The starting design is a 124-residue nanobody that sits against the helices of its target, an Hpt domain-containing protein from Paracoccaceae, mainly through its CDR3 loop. All structures, and all gains and losses in binding, are computed rather than measured.

The target sequence is: MSGMIAWSRVNELREEIGNEDFDEVVALLLREVEEVIGRLRDAPEIERMEADLHFVKGSALNLGFRSLAELCDLGERQCAAGAANEVRLEEIIGAYERSKTRFQSEMPRFLGS

The starting nanobody sequence is: DVQLVESGGGLVHPGGSLRLSCAASGRFFSFKVFGWFRQAPGKDREFVAAIYRYSGSTYYADSVQGRFTISRDNDKNSVYLQMNSLKPEDTAVYYCAATYLSTDVGSSDYYPYWGRGTQVTVSS

Backbone model:
Amino acid sequence: MSGMIAWSRVNELREEIGNEDFDEVVALLLREVEEVIGRLRDAPEIERMEADLHFVKGSALNLGFRSLAELCDLGERQCAAGAANEVRLEEIIGAYERSKTRFQSEMPRFLGS
Amino acid sequence: DVQLVESGGGLVHPGGSLRLSCAASGRFFSFKVFGWFRQAPGKDREFVAAIYRYSGSTYYADSVQGRFTISRDNDKNSVYLQMNSLKPEDTAVYYCAATYLSTDVGSSDYYPYWGRGTQVTVSS
């Protein structure tokens, strides 16, 4: 059963890079993803969409945001096939917001292990 | 905030050499892996080489093994691609990429950060 956040991945990355670097990486990725999400919400540009979705996908995979990565992967493939108008931006934006909320609210439970 | 800037592309005859550079800038330089990818006109982006920043371990695509060498300078947050014995089929835009993940370094999916690319043309 696929979870919204792959917490085992999050813990493995934290252990690999260290707590200080992990916090900084998370803050950076979230800030930059939110900037892209904002552009997709307010002024999506067809010609940037594939690259934007790739960035969000890669960031999601780095952060363990599994559901978001899957939606961005589908959207990226749609852009590559000339079907950028079929990308479900509202679903992607919603998945980001839910993943961020879950991540921030639940992260204290997973950090201690 | 994070920016990757490639340089060193150009036009070269078959059998020649080029050295590509990629400088990372911004506040957070904790990338685990730098990668080089390339894309020829009408083709998918393909993996070329990757280097783990701390161990220095390297991976190469079969098509460039023995001809290309990836290296890094962690003090300058830079990565390099020395390309020798260049062939016309090496013609492409070359992209630097970076990720915090240490697995699956040959998949472009796992790299959030990309440069704008530098053109390499191998032609007589």

Numbering is sequential along each chain and follows no antibody scheme. In the binder's CDR3, Y100 lies against target V25, L29 and N62, Y110 against L61, P112 against F55, G58 and N62, and Y113 against L29, E32 and F55. Target N62 hydrogen-bonds to binder T99 and the backbones of Y100 and Y110, while target K57 forms a salt bridge with binder D109. From CDR1, K32 reaches target E16 and I17. This design is the current lead until a variant surpasses it.

Trial 1 concerns Y100H with S108G, and predicted binding worsens. Histidine offers a smaller, more polar ring to target V25 and L29, and glycine may loosen the backbone that hydrogen-bonds to target H54. The variant cannot be placed reliably on the target, so both explanations are conjecture.

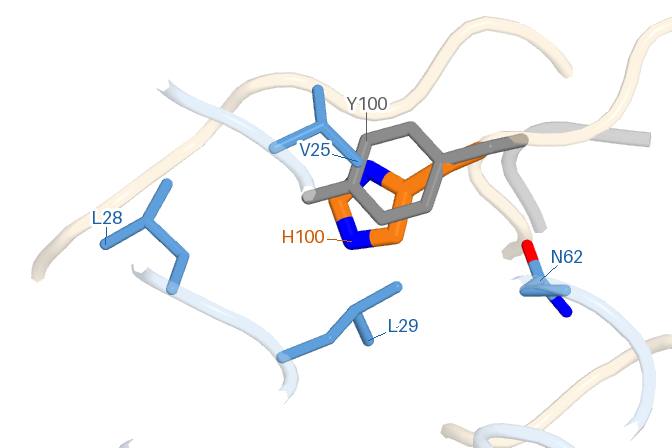
Y100H is shown near target V25, L28, L29 and N62, with the old side chain gray, the new one orange and the target residues blue. Throughout, dashed lines are the polar contacts of just the one model drawn; the text counts only contacts that most of the models share.

In trial 2, the predicted affinity conferred by Y100S and P112V trails that of the current lead by a wide margin. Serine removes the ring beside target V25 and L29, while valine gives up proline's rigidity over target F55 and G58. Either could unsettle CDR3, but no dependable pose emerges to show how.

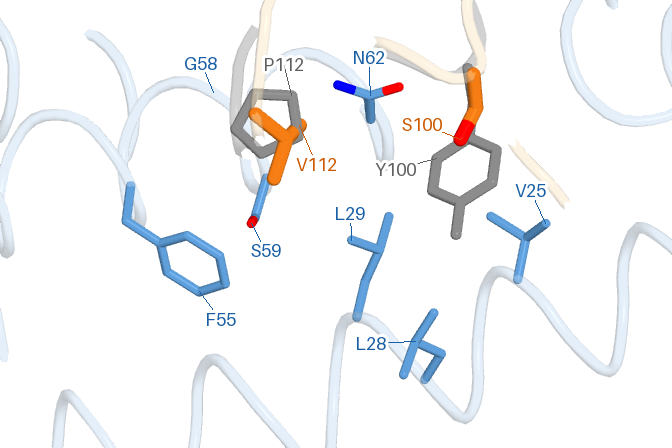
Y100S and P112V are shown with target V25, L29, F55, G58 and N62.

With S30N and Y111E in trial 3, computed binding comes out much weaker than for the current lead. The original residues are peripheral: S30 grazes target D21 and V25, and Y111 grazes target H54. Such light contacts do not explain the loss, and the variant's own placement is uncertain.

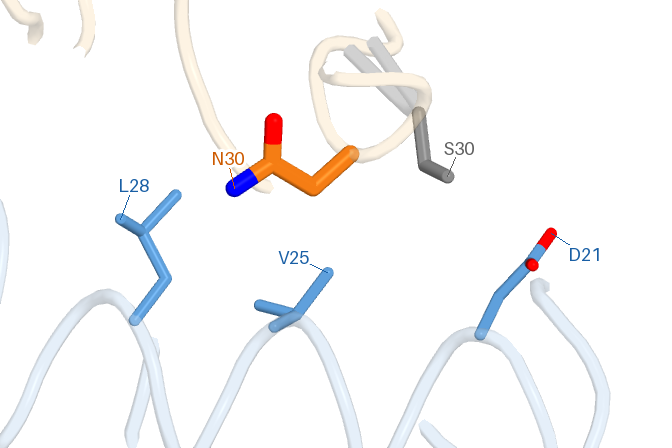
S30N is shown near target D21, V25 and L28, with the variant laid onto the earlier design's pose.

In trial 4, the pairing of Y52R and Y110W likely favors complex formation, and strongly so. Position 52, in CDR2, makes no lasting target contact before or after. W110 keeps the tyrosine's contact with target L61 and its backbone hydrogen bond to N62, and also reaches target R9. Nearby, binder L101 gains target E12, while P112 loses target N62. The broad indole, well suited to lying along an arginine, is a plausible source of the gain, although the replacements are not tested separately. Both are carried forward.

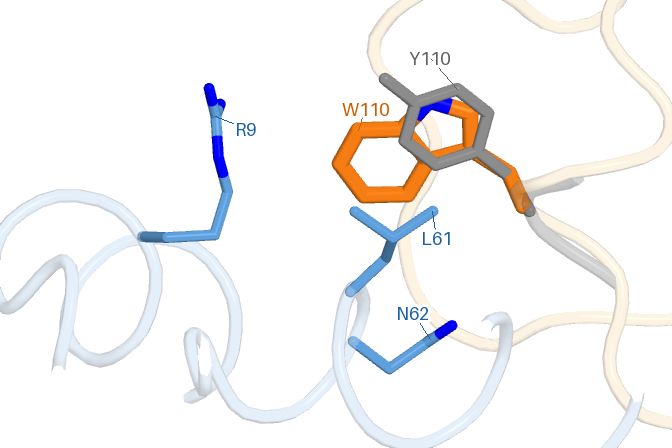
Y110W is shown beside target R9, L61 and N62.

According to the structural model, Y113R in trial 5 greatly decreases binding. The tyrosine touches target L29, E32 and F55 and hydrogen-bonds to E32. Arginine retains F55 and forms a salt bridge with E32, but loses L29. Complementary charge apparently cannot substitute for an aromatic ring at this partly hydrophobic site.

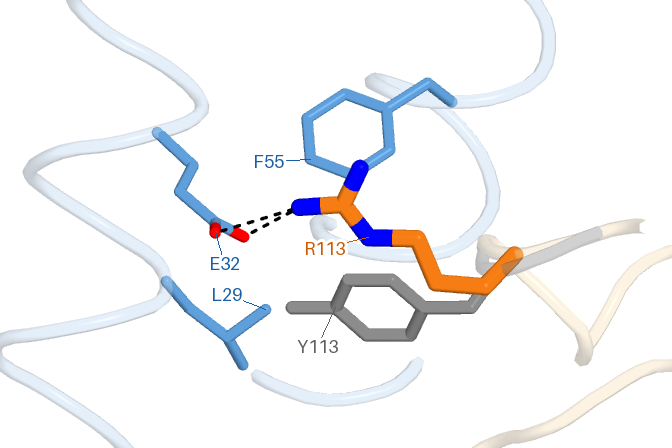
Y113R is shown beside target L29, E32 and F55.

Trial 6 applies S30N and Y111E to the current lead, and the computed verdict is sharply reduced binding. In this background, S30 skims target I17 and D21, and the Y111 backbone hydrogen-bonds to target H54. The variant again has no trustworthy pose. Glutamate may disturb the shape of CDR3 or be unwelcome near an acidic target, but the asparagine could also contribute.

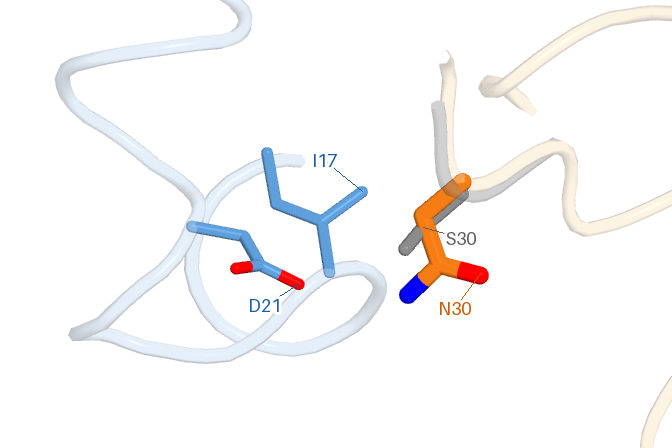
S30N is shown near target I17 and D21, with the variant superimposed on the earlier design's pose.

Trial 7 examines Y100I with W110F, and modelled binding worsens greatly. Isoleucine keeps target V25 and L29 and adds L13, but the backbone hydrogen bond to N62 disappears. F110 preserves its own bond to target N62 while losing R9 and L61. Binder K32 and L101 also lose packing against target E16 and E12, respectively. Hydrophobic character alone seems insufficient for this pair of positions.

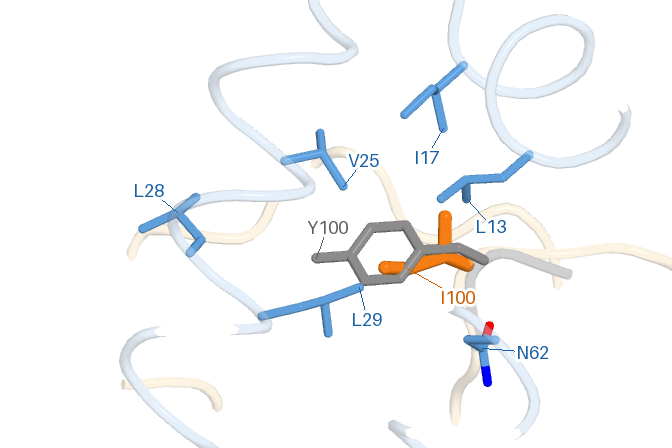
Y100I is shown among target L13, I17, V25, L29 and N62.

In trial 8, the expected affinity with D109M falls far below that of the current lead. The aspartate pairs with target K57, though it also lies near the acidic D73 and E76. Methionine removes that possible repulsion and touches target L61, but forfeits the salt bridge. This single replacement suggests that pairing with K57 is worth more than the neighbouring like charges cost.

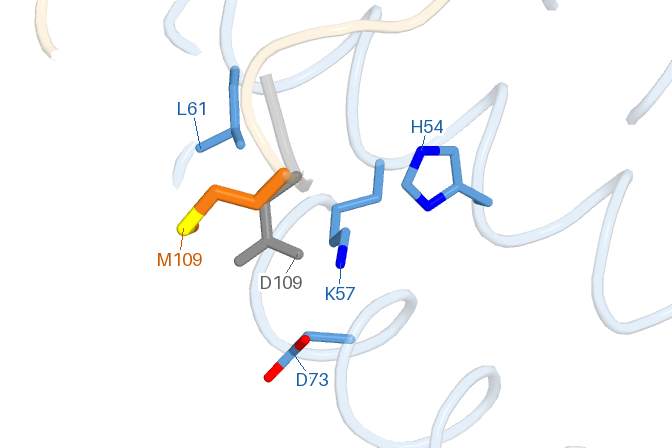
D109M is shown with target H54, K57, L61 and D73.

With K32R and Y54R in trial 9, predicted binding comes out stronger than for the current lead. Binder R32 keeps the lysine's contacts with target E16 and I17 and extends its hydrogen bonding from the E16 backbone to that of I17. In CDR2, where Y54 has no stable partner, R54 bonds to the backbone of target E15. Arginine's long reach and multiple donors probably suit these carbonyls, though each replacement's share is unknown. Both enter the current lead.

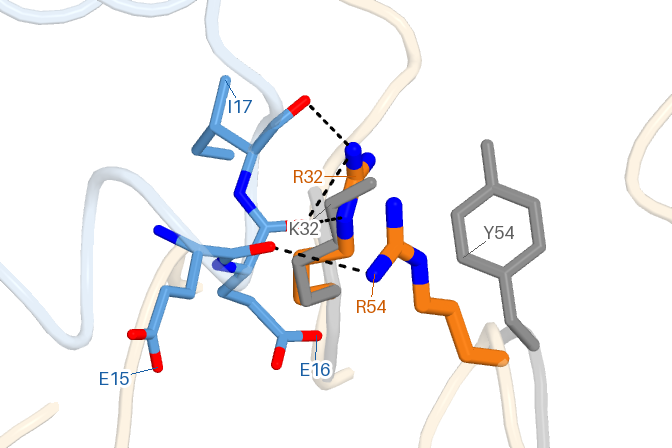
K32R and Y54R are shown beside target E15, E16 and I17.

In trial 10, Y100T together with S108P is expected to disfavor complex formation strongly. Y100 spans target I17, V25 and L29 and bonds to N62 through its backbone, whereas threonine retains only V25. Proline, which lacks an amide hydrogen and restricts the chain, loses the backbone bond from position 108 to target H54. A new salt bridge between binder R54 and target D21 evidently does not compensate.

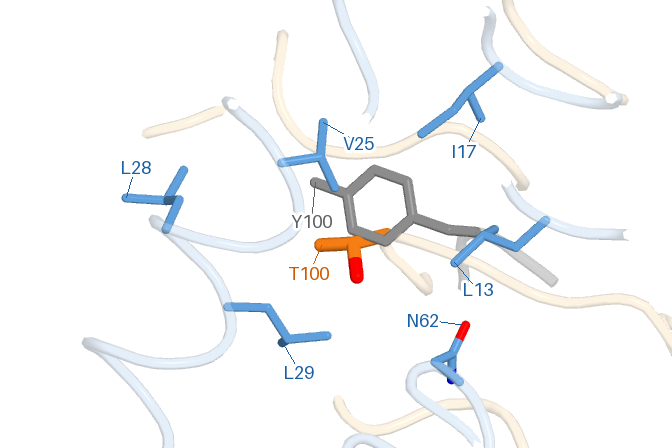
Y100T is shown among target I17, V25, L29 and N62.

According to the model, S30Y in trial 11 increases binding. Where serine only brushes target I17, tyrosine lies along target D21, E24, V25 and L28. Binder R27 gains contact with target L28 and a salt bridge to E32, and L101 gains target E16, although Y113 loses target L29. The ring appears to cover helical surface that serine is too short to use. Y30 is carried forward.

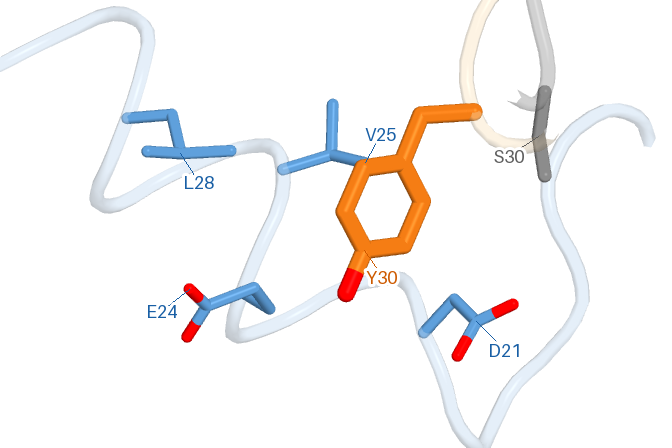
S30Y is shown against target D21, E24, V25 and L28.

The predicted verdict on Y30R with Y100Q, in trial 12, is greatly reduced binding. R30 finds no persistent partner, and binder R27 loses its hold on target L28 and E32. Q100 keeps only target V25, giving up I17, L29 and the backbone bond to N62. Despite some gains elsewhere, including a bond from binder S102 to target E16, these flexible polar side chains seem poor substitutes for the rings.

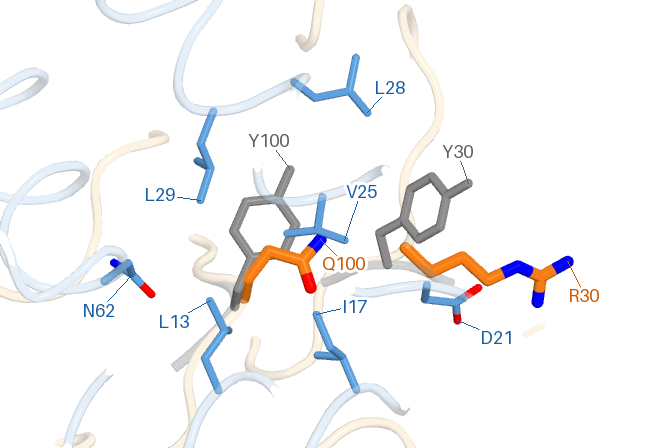
Y100Q and Y30R are shown with target I17, D21, V25, L28, L29 and N62.

Trial 13 concerns W110N alone, and computed binding worsens markedly. The backbone hydrogen bond to target N62 survives, but the contacts with R9 and L61 vanish. Binder L101 also trades target E12, L13 and E16 for L61 and N62. The comparison isolates position 110 and suggests that the indole both covers target surface and helps position L101.

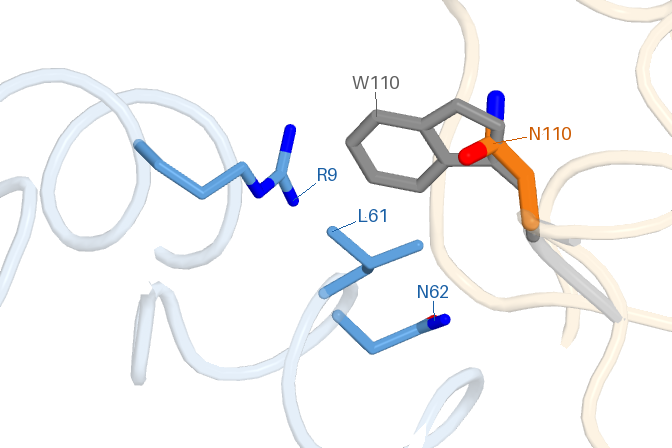
W110N is shown beside target R9, L61 and N62.

In trial 14, the modelled affinity conferred by Y113W trails that of the current lead. Tryptophan keeps target F55 and the hydrogen bond to E32, and rests against L29 in place of E32. Binder R54 gains bonds to the target backbone at E16 and I17, while P112 loses target S59. The contacts do not clearly explain the decline, although the larger ring may nudge its proline neighbour.

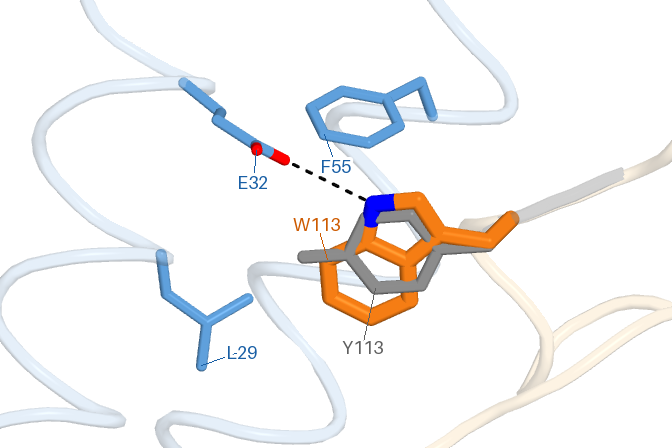
Y113W is shown beside target L29, E32 and F55.

With Y100F and Y111T in trial 15, predicted binding comes out far weaker than for the current lead. Phenylalanine removes only the hydroxyl from the ring beside target I17, V25 and L29. Threonine puts a branched side chain where the backbone bonds to target H54. No reliable pose is obtained, as with the earlier variants at 111, which hints that Y111 supports the loop's shape without excluding a role for the Y100 hydroxyl.

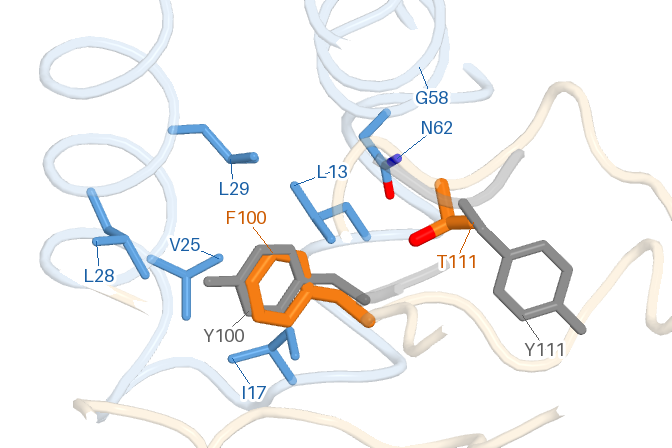
Y100F and Y111T are shown with target I17, V25, L29, G58 and N62.

In trial 16, combining Y100W with W110F likely disfavors complex formation to a large degree. Local contacts offer little explanation: W100 loses target I17 but adds packing against L13 and N62, F110 retains target R9 and L61, and both keep their backbone bonds to N62. Farther away, binder R27 loses its salt bridge to target E32, Y30 loses target L28, and L101 loses target R9. Other contacts form, so the altered ring sizes may be shifting the wider fit unfavorably.

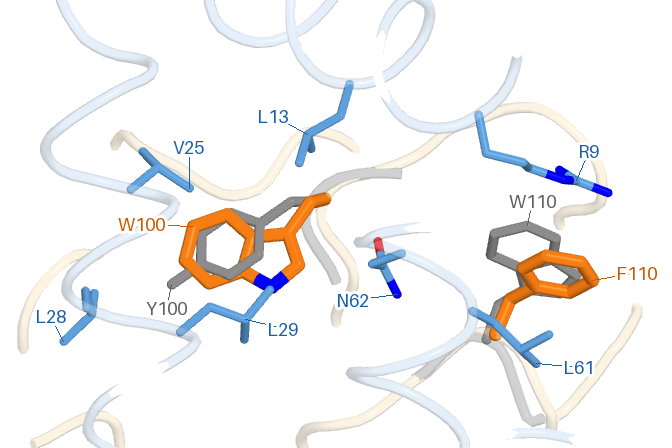
Y100W and W110F are shown with target R9, L13, V25, L29, L61 and N62.

According to the structural model, Y100L with Y113D in trial 17 greatly decreases binding. Leucine keeps target V25 and the backbone bond to N62, but exchanges I17 and L29 for L13. D113 scarcely reaches target F55 and loses the hydrogen bond to E32, whose negative charge may repel it. Binder R32 and P112 also lose packing against target I17 and S59, respectively.

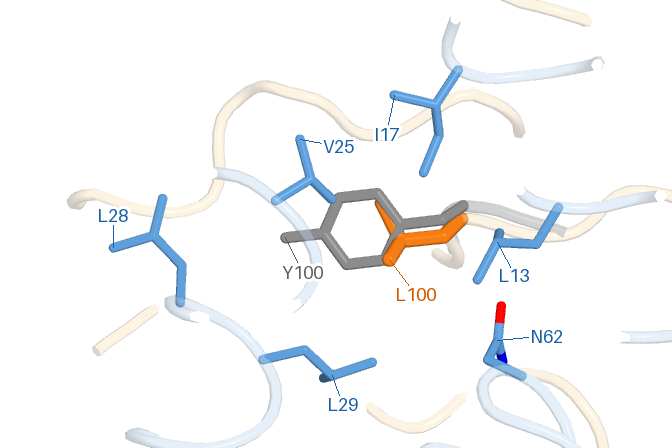
Y100L is shown among target L13, I17, V25, L29 and N62.

The best design overall is that of trial 11, which carries S30Y, K32R, Y52R, Y54R and Y110W. It is predicted to bind far better than the starting design, and its interface is modelled with confidence.

Its sequence is: DVQLVESGGGLVHPGGSLRLSCAASGRFFYFRVFGWFRQAPGKDREFVAAIRRRSGSTYYADSVQGRFTISRDNDKNSVYLQMNSLKPEDTAVYYCAATYLSTDVGSSDWYPYWGRGTQVTVSS

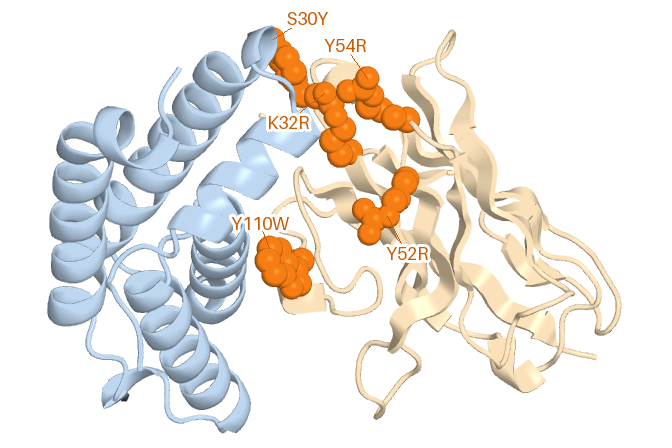
The whole final complex is shown with the target pale blue, the binder pale orange and the side chains that differ from the start as orange spheres.

For this target, the predictions favor a CDR3 that combines closely fitted rings with backbone hydrogen bonds to target N62 and H54. Binder position 110 does best with tryptophan across target R9 and L61, 113 with tyrosine against target E32 and F55, and 109 with aspartate paired to target K57. Tyrosine is also preferred at 100, over target I17, V25 and L29, although every alternative there is tested alongside another replacement. Around this core, the predictions favor tyrosine at 30, along the target helix from D21 to L28, and arginines at 32 and 54, taken together, to bond with the target backbone from E15 to I17.

The predictions disfavor small, polar or charged substitutes for the interface aromatics, and also the loss of the salt bridge to target K57. Binder S108, Y111 and P112 appear best left alone, on the evidence of paired replacements only. Extra bulk is no general remedy: enlarging the side chain accompanies predicted gains at 30 and 110, where it reaches additional target surface, but predicted losses at 100 and 113, where tyrosine already seems to fit.